# Minibinder design against a Bacteroidota response regulator transcription factor

Target sequence: MIPILLIEDQVELCEILKDTLSLYGFDVTYALNGDDGYNEFISLDPKLVIIDIMMPGSDGFSAVKKIRLVNKDVPIIMLTAKPLTEDLVKAFDLGCNDFVRKPFAMEELIARIKSFAKVPGNATSAAHDIYRFGNFSLNASTHELTNDSKRFQLSYKEVELLKRLCEAKSTVVERQDLLMELWGSDNVFNNKTMNVYISRLRNYLDSDKSVEILTIRGFGYKLIEKNH

Starting binder sequence: FNEKHGKKYIKKLKEEAKKSPNPEKYYKKAEENEKKFKEIQKKIDELFAKLETGKLGNKEFDESMKEVFKLLMEQFNILFNIVMLLKELRSE

All structures and outcomes here were computed, so every statement about binding is a prediction and not a measurement.

## 1. Asn2→Tyr, His5→Arg and Met84→Phe

In the binder's first helix, His5 hydrogen-bonded to target Asp19, while Asn2 had no stable partner. Neither did Met84 in the third helix. The predicted effect of the three substitutions was positive, and this variant became the template, the design on which further substitutions were made.

Tyr2 hydrogen-bonded to target Thr20, and Arg5 lay against Glu15 and Ile16, forming salt bridges with Glu15 and Asp19. Phe84 made no lasting contact. A long, positive side chain plausibly suited this acidic patch, although no substitution was tested alone.

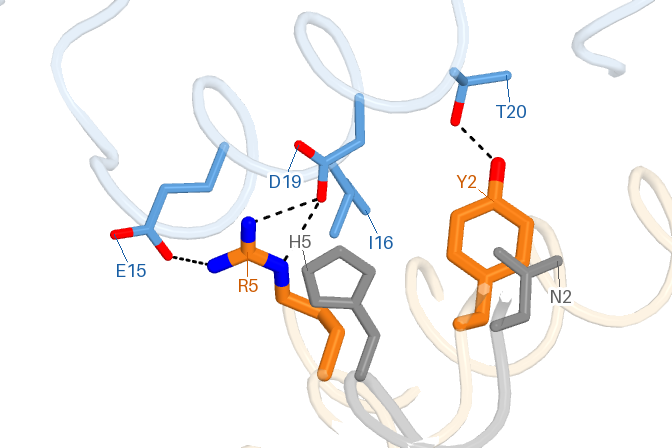
His5→Arg and Asn2→Tyr beside target Glu15, Ile16, Asp19 and Thr20, with old side chains in gray, new ones in orange and target residues in blue. Each close-up shows one of several predicted models, with close polar atoms joined by dashes; some don't hold up in repeat predictions, and the text doesn't count them.

## 2. Phe1→Tyr

The binder's N-terminal Phe1 rested against target Asp19, Leu23, Asn187 and Phe189. Adding a hydroxyl had a negative predicted effect, and Phe1 stayed.

Tyr1 kept those neighbors and hydrogen-bonded to the Asp19 backbone, while binder Leu86 lost contact with target Glu12. The new bond may not have repaid the cost of drawing a hydroxyl out of water.

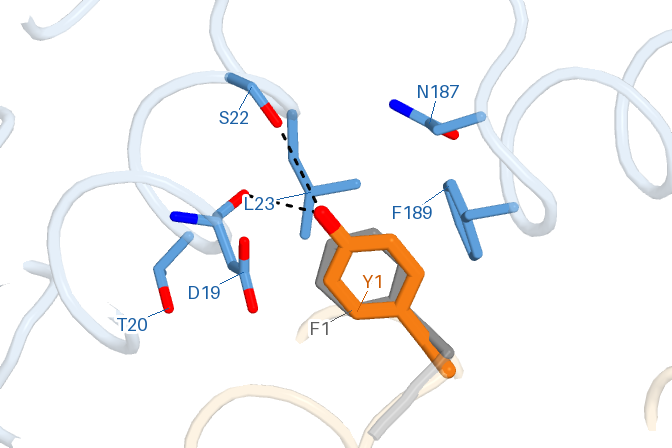
Phe1→Tyr near target Asp19, Leu23, Asn187 and Phe189.

## 3. Tyr9→Phe and Val83→Ala

Tyr9, in the first helix, touched target Glu12 and Ile16 and hydrogen-bonded to Glu15 and the Glu12 backbone. Val83, in the third, touched Gln10, Glu12 and Leu13. The predicted effect was neutral, leaving the template unchanged.

Phe9 preserved the ring contacts without the hydrogen bonds, and Ala83 retained only a backbone hydrogen bond to Gln10. Either the lost interactions mattered little or the substitutions offset each other.

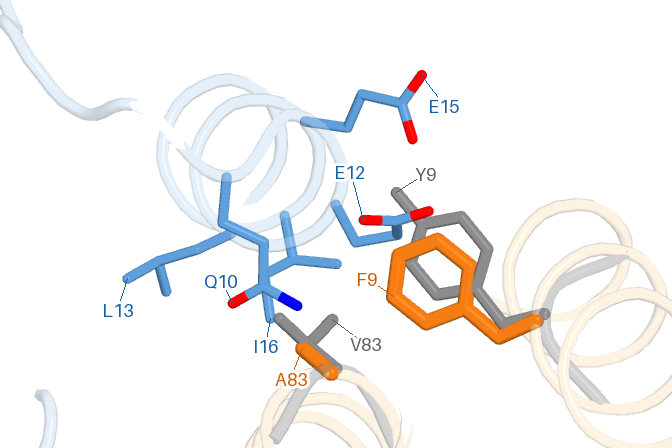
Tyr9→Phe and Val83→Ala with target Gln10, Glu12, Leu13, Glu15 and Ile16.

## 4. Tyr9→Phe and Phe80→Gln

The same substitution at Tyr9 was paired with one at Phe80, whose ring sat in the third helix against target Leu13, Pro103 and Phe104. This pair had a positive predicted effect, and both entered the template.

Phe9 again touched Glu12 and Ile16. Gln80 gave up Leu13 but stayed against Pro103 and Phe104, hydrogen-bonding to the latter's backbone. An amide can satisfy exposed loop backbone as a phenyl ring cannot, a possible reason for the gain, though Gln80 was never tried alone.

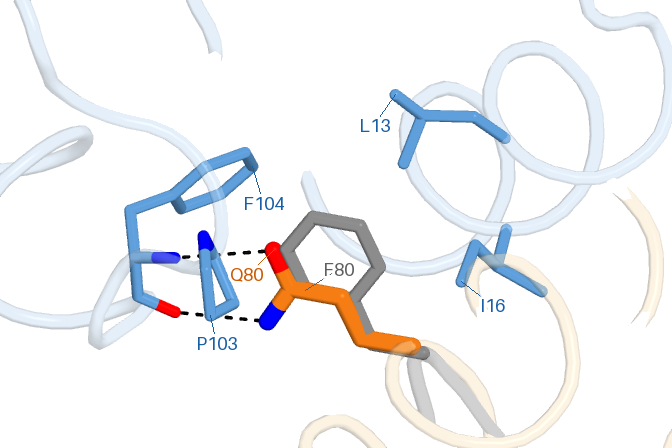
Phe80→Gln beside target Leu13, Ile16, Pro103 and Phe104.

## 5. Asn77→Pro and Val83→Thr

Within the third helix, Asn77 grazed target Phe104, Ala105 and Met106, and Val83 lay against Gln10, Glu12 and Leu13. The predicted effect was negative, so neither substitution was kept.

Pro77 had no stable partner, Thr83 held Gln10 only through a backbone hydrogen bond, and binder Phe69 lost target Leu23 and Tyr24. Proline may have distorted the helix, though a polar threonine beside Leu13 could also have contributed.

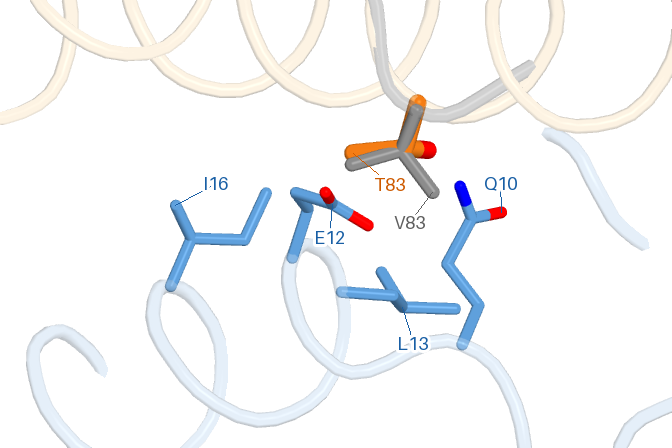
Val83→Thr with target Gln10, Glu12, Leu13 and Ile16.

## 6. Phe9→Asp and Phe69→Tyr

Phe9 covered target Glu12 and Ile16, while Phe69 in the third helix met Leu23 and Tyr24. Replacing both gave a strongly negative predicted effect, and the variant was dropped.

Asp9 only brushed its former partners, and Tyr69 touched Phe189 instead of Leu23 and Tyr24. Aspartate probably fitted poorly, removing cover from Ile16 and placing negative charge near Glu12, but its share of the loss was not isolated.

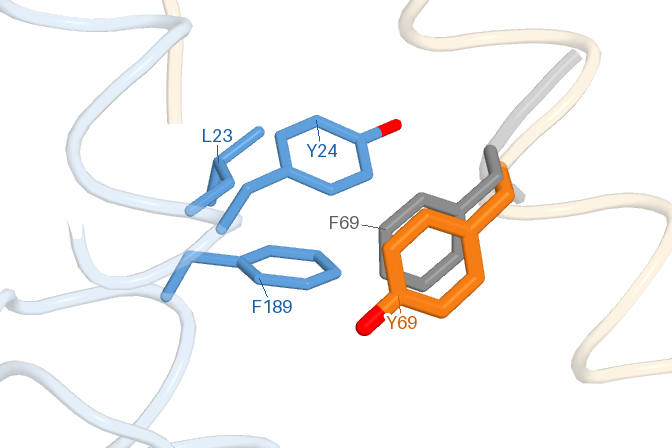
Phe69→Tyr near target Leu23, Tyr24 and Phe189.

## 7. Phe76→Ile

From the middle of the third helix, Phe76 reached target Ile16, Leu17, Thr20, Phe104 and Met106. With isoleucine there, the predicted effect was negative, and the template kept Phe76.

Ile76 touched only Thr20 and Met106, and binder Arg5 and Phe69 also lost nonpolar contacts. The shorter, branched side chain apparently could not fill this largely hydrophobic pocket.

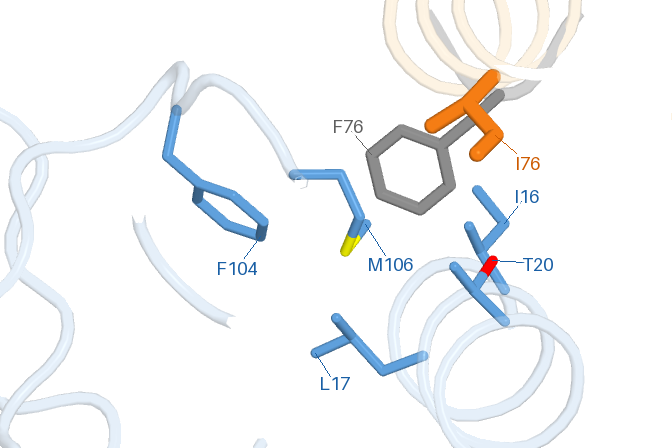
Phe76→Ile among target Ile16, Leu17, Thr20, Phe104 and Met106.

## 8. Phe61→Tyr

Phe61, early in the third helix, leaned on target Val196, Tyr197 and Arg200. Here the predicted effect was positive, and Tyr61 joined the template.

The new ring touched Val196 and Arg200 but not Tyr197, and binder Gly54, Leu56 and Asn58 lost hydrogen bonds to the target. A hydroxyl might suit the polar surroundings of Arg200, but the contacts did not explain the gain.

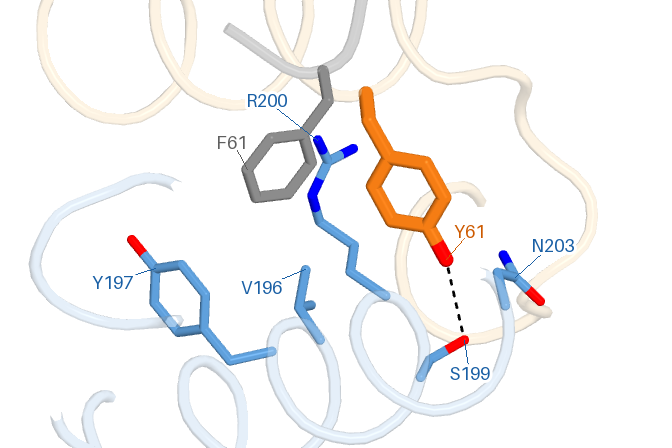
Phe61→Tyr beside target Val196, Tyr197 and Arg200.

## 9. Leu79→His, Val83→Ala and Arg90→Lys

Along the third helix, Leu79 touched target Ile16, Val83 touched Gln10, Glu12 and Leu13, and Arg90 formed a salt bridge with Glu12. Together the substitutions had a strongly negative predicted effect and were discarded.

His79 still met Ile16 and Lys90 kept the salt bridge, while Ala83 retained only its backbone bond to Gln10. Since Ala83 had been tolerated in variant 3, polar histidine against Ile16 was a plausible, unproven culprit.

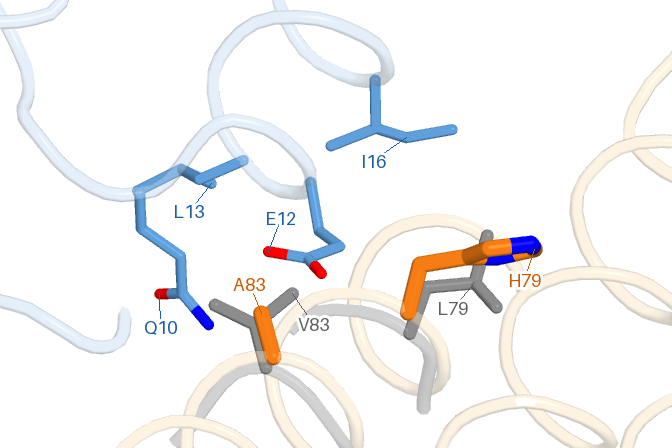
Val83→Ala and Leu79→His with target Gln10, Glu12, Leu13 and Ile16.

## 10. Glu52→Tyr

Glu52, in the second helix, made only glancing contact with target Lys192. The predicted effect of tyrosine was neutral, and the template stood.

Tyr52 found no lasting partner, suggesting that this position contributed little with either side chain.

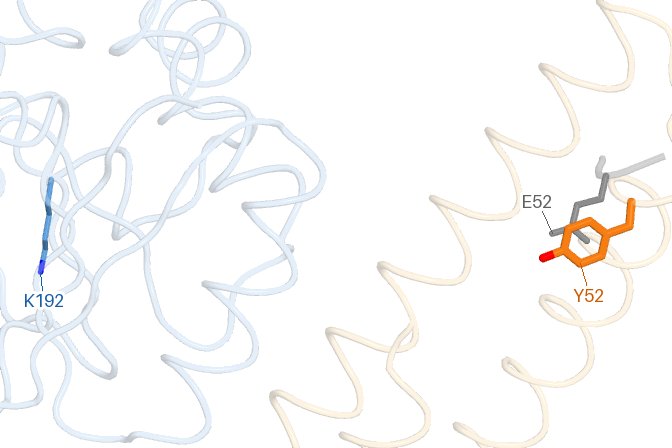
Glu52→Tyr near target Lys192.

## 11. Val83→Pro and Leu86→Phe

Late in the third helix, Val83 sat against target Gln10, Glu12 and Leu13, and Leu86 against Glu12. The predicted effect was strongly negative, and both original residues remained.

Pro83 and Phe86 preserved most of these contacts, which therefore did little to explain the loss. Proline lacks the backbone NH needed within a helix and may have destabilized this one, though the bulkier Phe86 could not be ruled out.

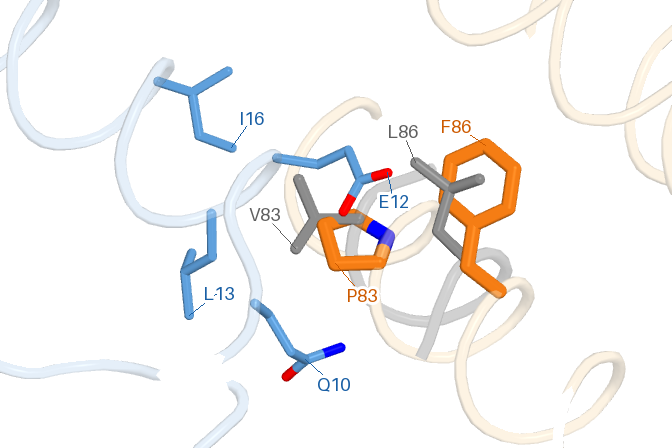
Val83→Pro and Leu86→Phe with target Gln10, Glu12, Leu13 and Ile16.

## 12. Phe1→Val, Asp62→Asn and Phe76→Tyr

Phe1 touched target Asp19, Thr20, Leu23 and Phe189. In the third helix, Asp62 formed a salt bridge with Arg200, and Phe76 contacted Ile16, Leu17, Phe104 and Met106. A strongly negative predicted effect kept all three substitutions out of the template.

Val1 reached only Leu23 and Phe189, Asn62 lost the salt bridge, and both Tyr76 and binder Gln80 lost close contact with Phe104. Reduced coverage, lost charge and a hydroxyl in a hydrophobic pocket could each have hurt.

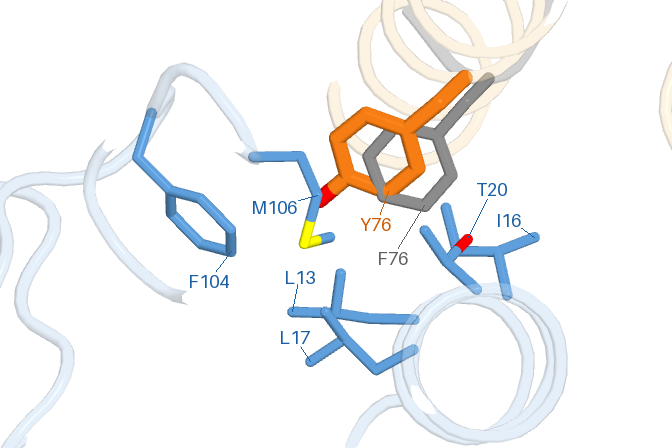
Phe76→Tyr among target Ile16, Leu17, Phe104 and Met106.

## 13. Asn77→Ser and Lys87→Glu

In the third helix, Asn77 skimmed target Phe104 and Ala105, while Lys87 touched Gln10 and lay near the like-charged Lys102. The predicted effect came out neutral, and neither substitution was adopted.

Ser77 had no stable partner. Glu87 still touched Gln10 but now approached target Glu8, so the charge reversal may have traded one repulsion for another.

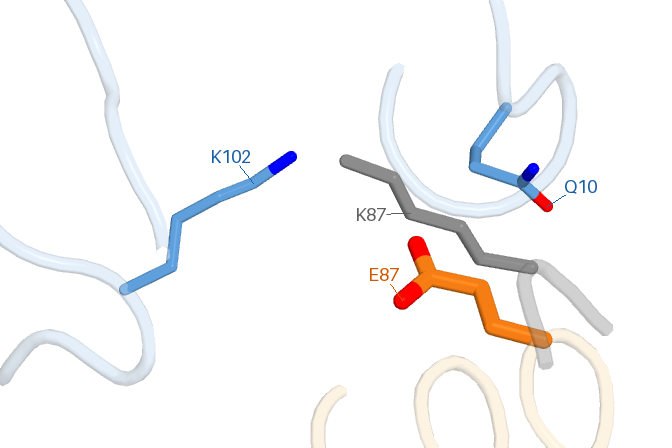
Lys87→Glu near target Gln10 and Lys102.

## 14. Arg5→His, Phe76→Leu and Val83→Gly

Arg5 bridged target Glu15 and Asp19, Phe76 occupied the pocket between Ile16, Leu17, Phe104 and Met106, and Val83 met Gln10, Glu12 and Leu13. Their joint replacement had a strongly negative predicted effect and was not retained.

The binder could not be placed reliably, so new contacts could not be read. Weaker charge pairing, a smaller pocket residue and a helix-loosening glycine may have compounded one another.

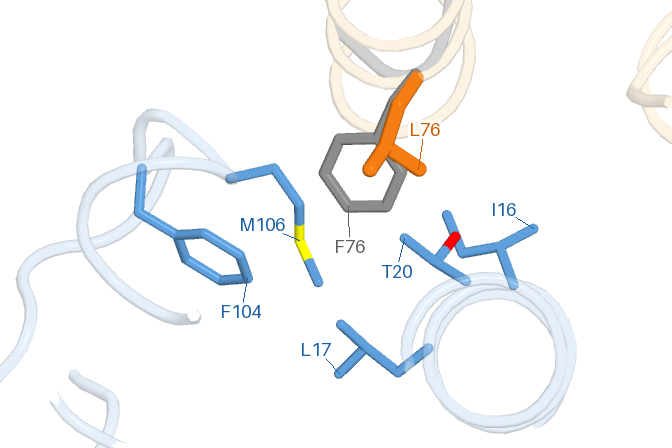
Phe76→Leu with target Ile16, Leu17, Thr20, Phe104 and Met106.

## 15. Gly6→Leu and Glu92→Gln

Neither Gly6 in the first helix nor the C-terminal Glu92 had a stable target contact. The predicted effect proved positive, and both substitutions were kept.

Leu6 and Gln92 also lacked steady partners, so contacts offered no explanation. Leucine favors helices more than glycine and may have steadied the binder, but it was not tested separately.

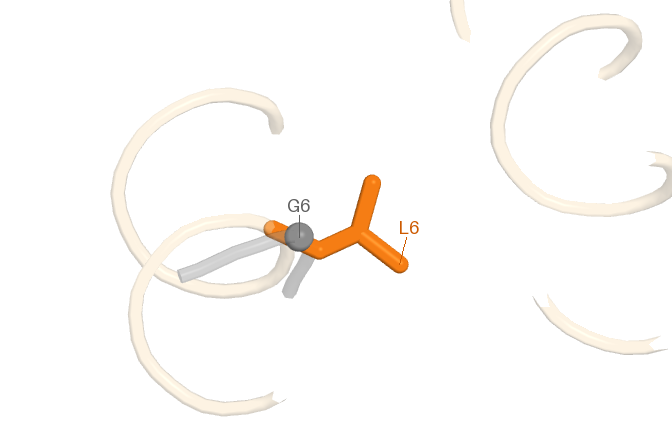
Gly6→Leu, with no target residue close enough to be drawn.

## Final design

Variant 15 was the best overall, with a confidently modelled interface and predicted binding far better than at the start. It carried Asn2→Tyr, His5→Arg, Gly6→Leu, Tyr9→Phe, Phe61→Tyr, Phe80→Gln, Met84→Phe and Glu92→Gln.

Final binder sequence: FYEKRLKKFIKKLKEEAKKSPNPEKYYKKAEENEKKFKEIQKKIDELFAKLETGKLGNKEYDESMKEVFKLLMEQFNILQNIVFLLKELRSQ

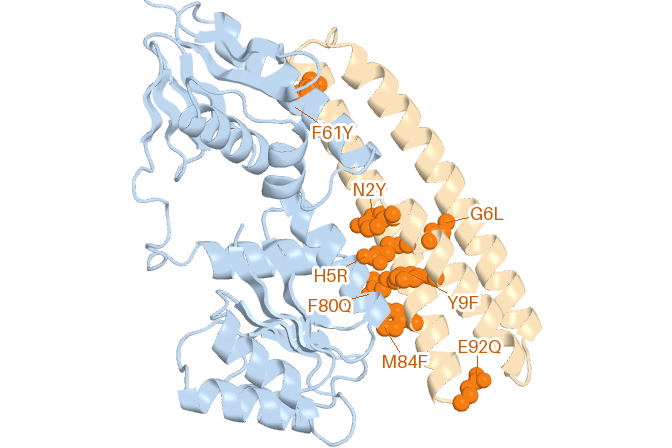
The final complex, with the target in pale blue, the binder in pale orange and side chains that differ from the start as orange spheres.

## What the predictions favor

The predictions favored a hydrophobic center, with binder Phe76 filling the pocket of target Ile16, Leu17, Phe104 and Met106, and Phe9 and Leu79 covering Ile16. Binder Phe1 and Phe69 met target Leu23, while Phe48, Leu51 and Leu72 covered the patch around Phe189 and Val196, although those three were never varied.

Around this center, the best design matched target Glu12, Glu15 and Asp19 with positive side chains at binder positions 5, 8, 12 and 90. It placed Tyr2 by target Thr20, Gln80 at the Phe104 backbone and Phe84 against Lys102 and Pro103. Tyrosine was preferred to phenylalanine at binder position 61, beside target Arg200, but the reverse held at position 1.

The predictions argued against shrinking binder Phe76. Less directly, because these changes came in combinations, they also disfavored aspartate at position 9, histidine at 79, tyrosine at 69 or 76, and proline or glycine within the third helix.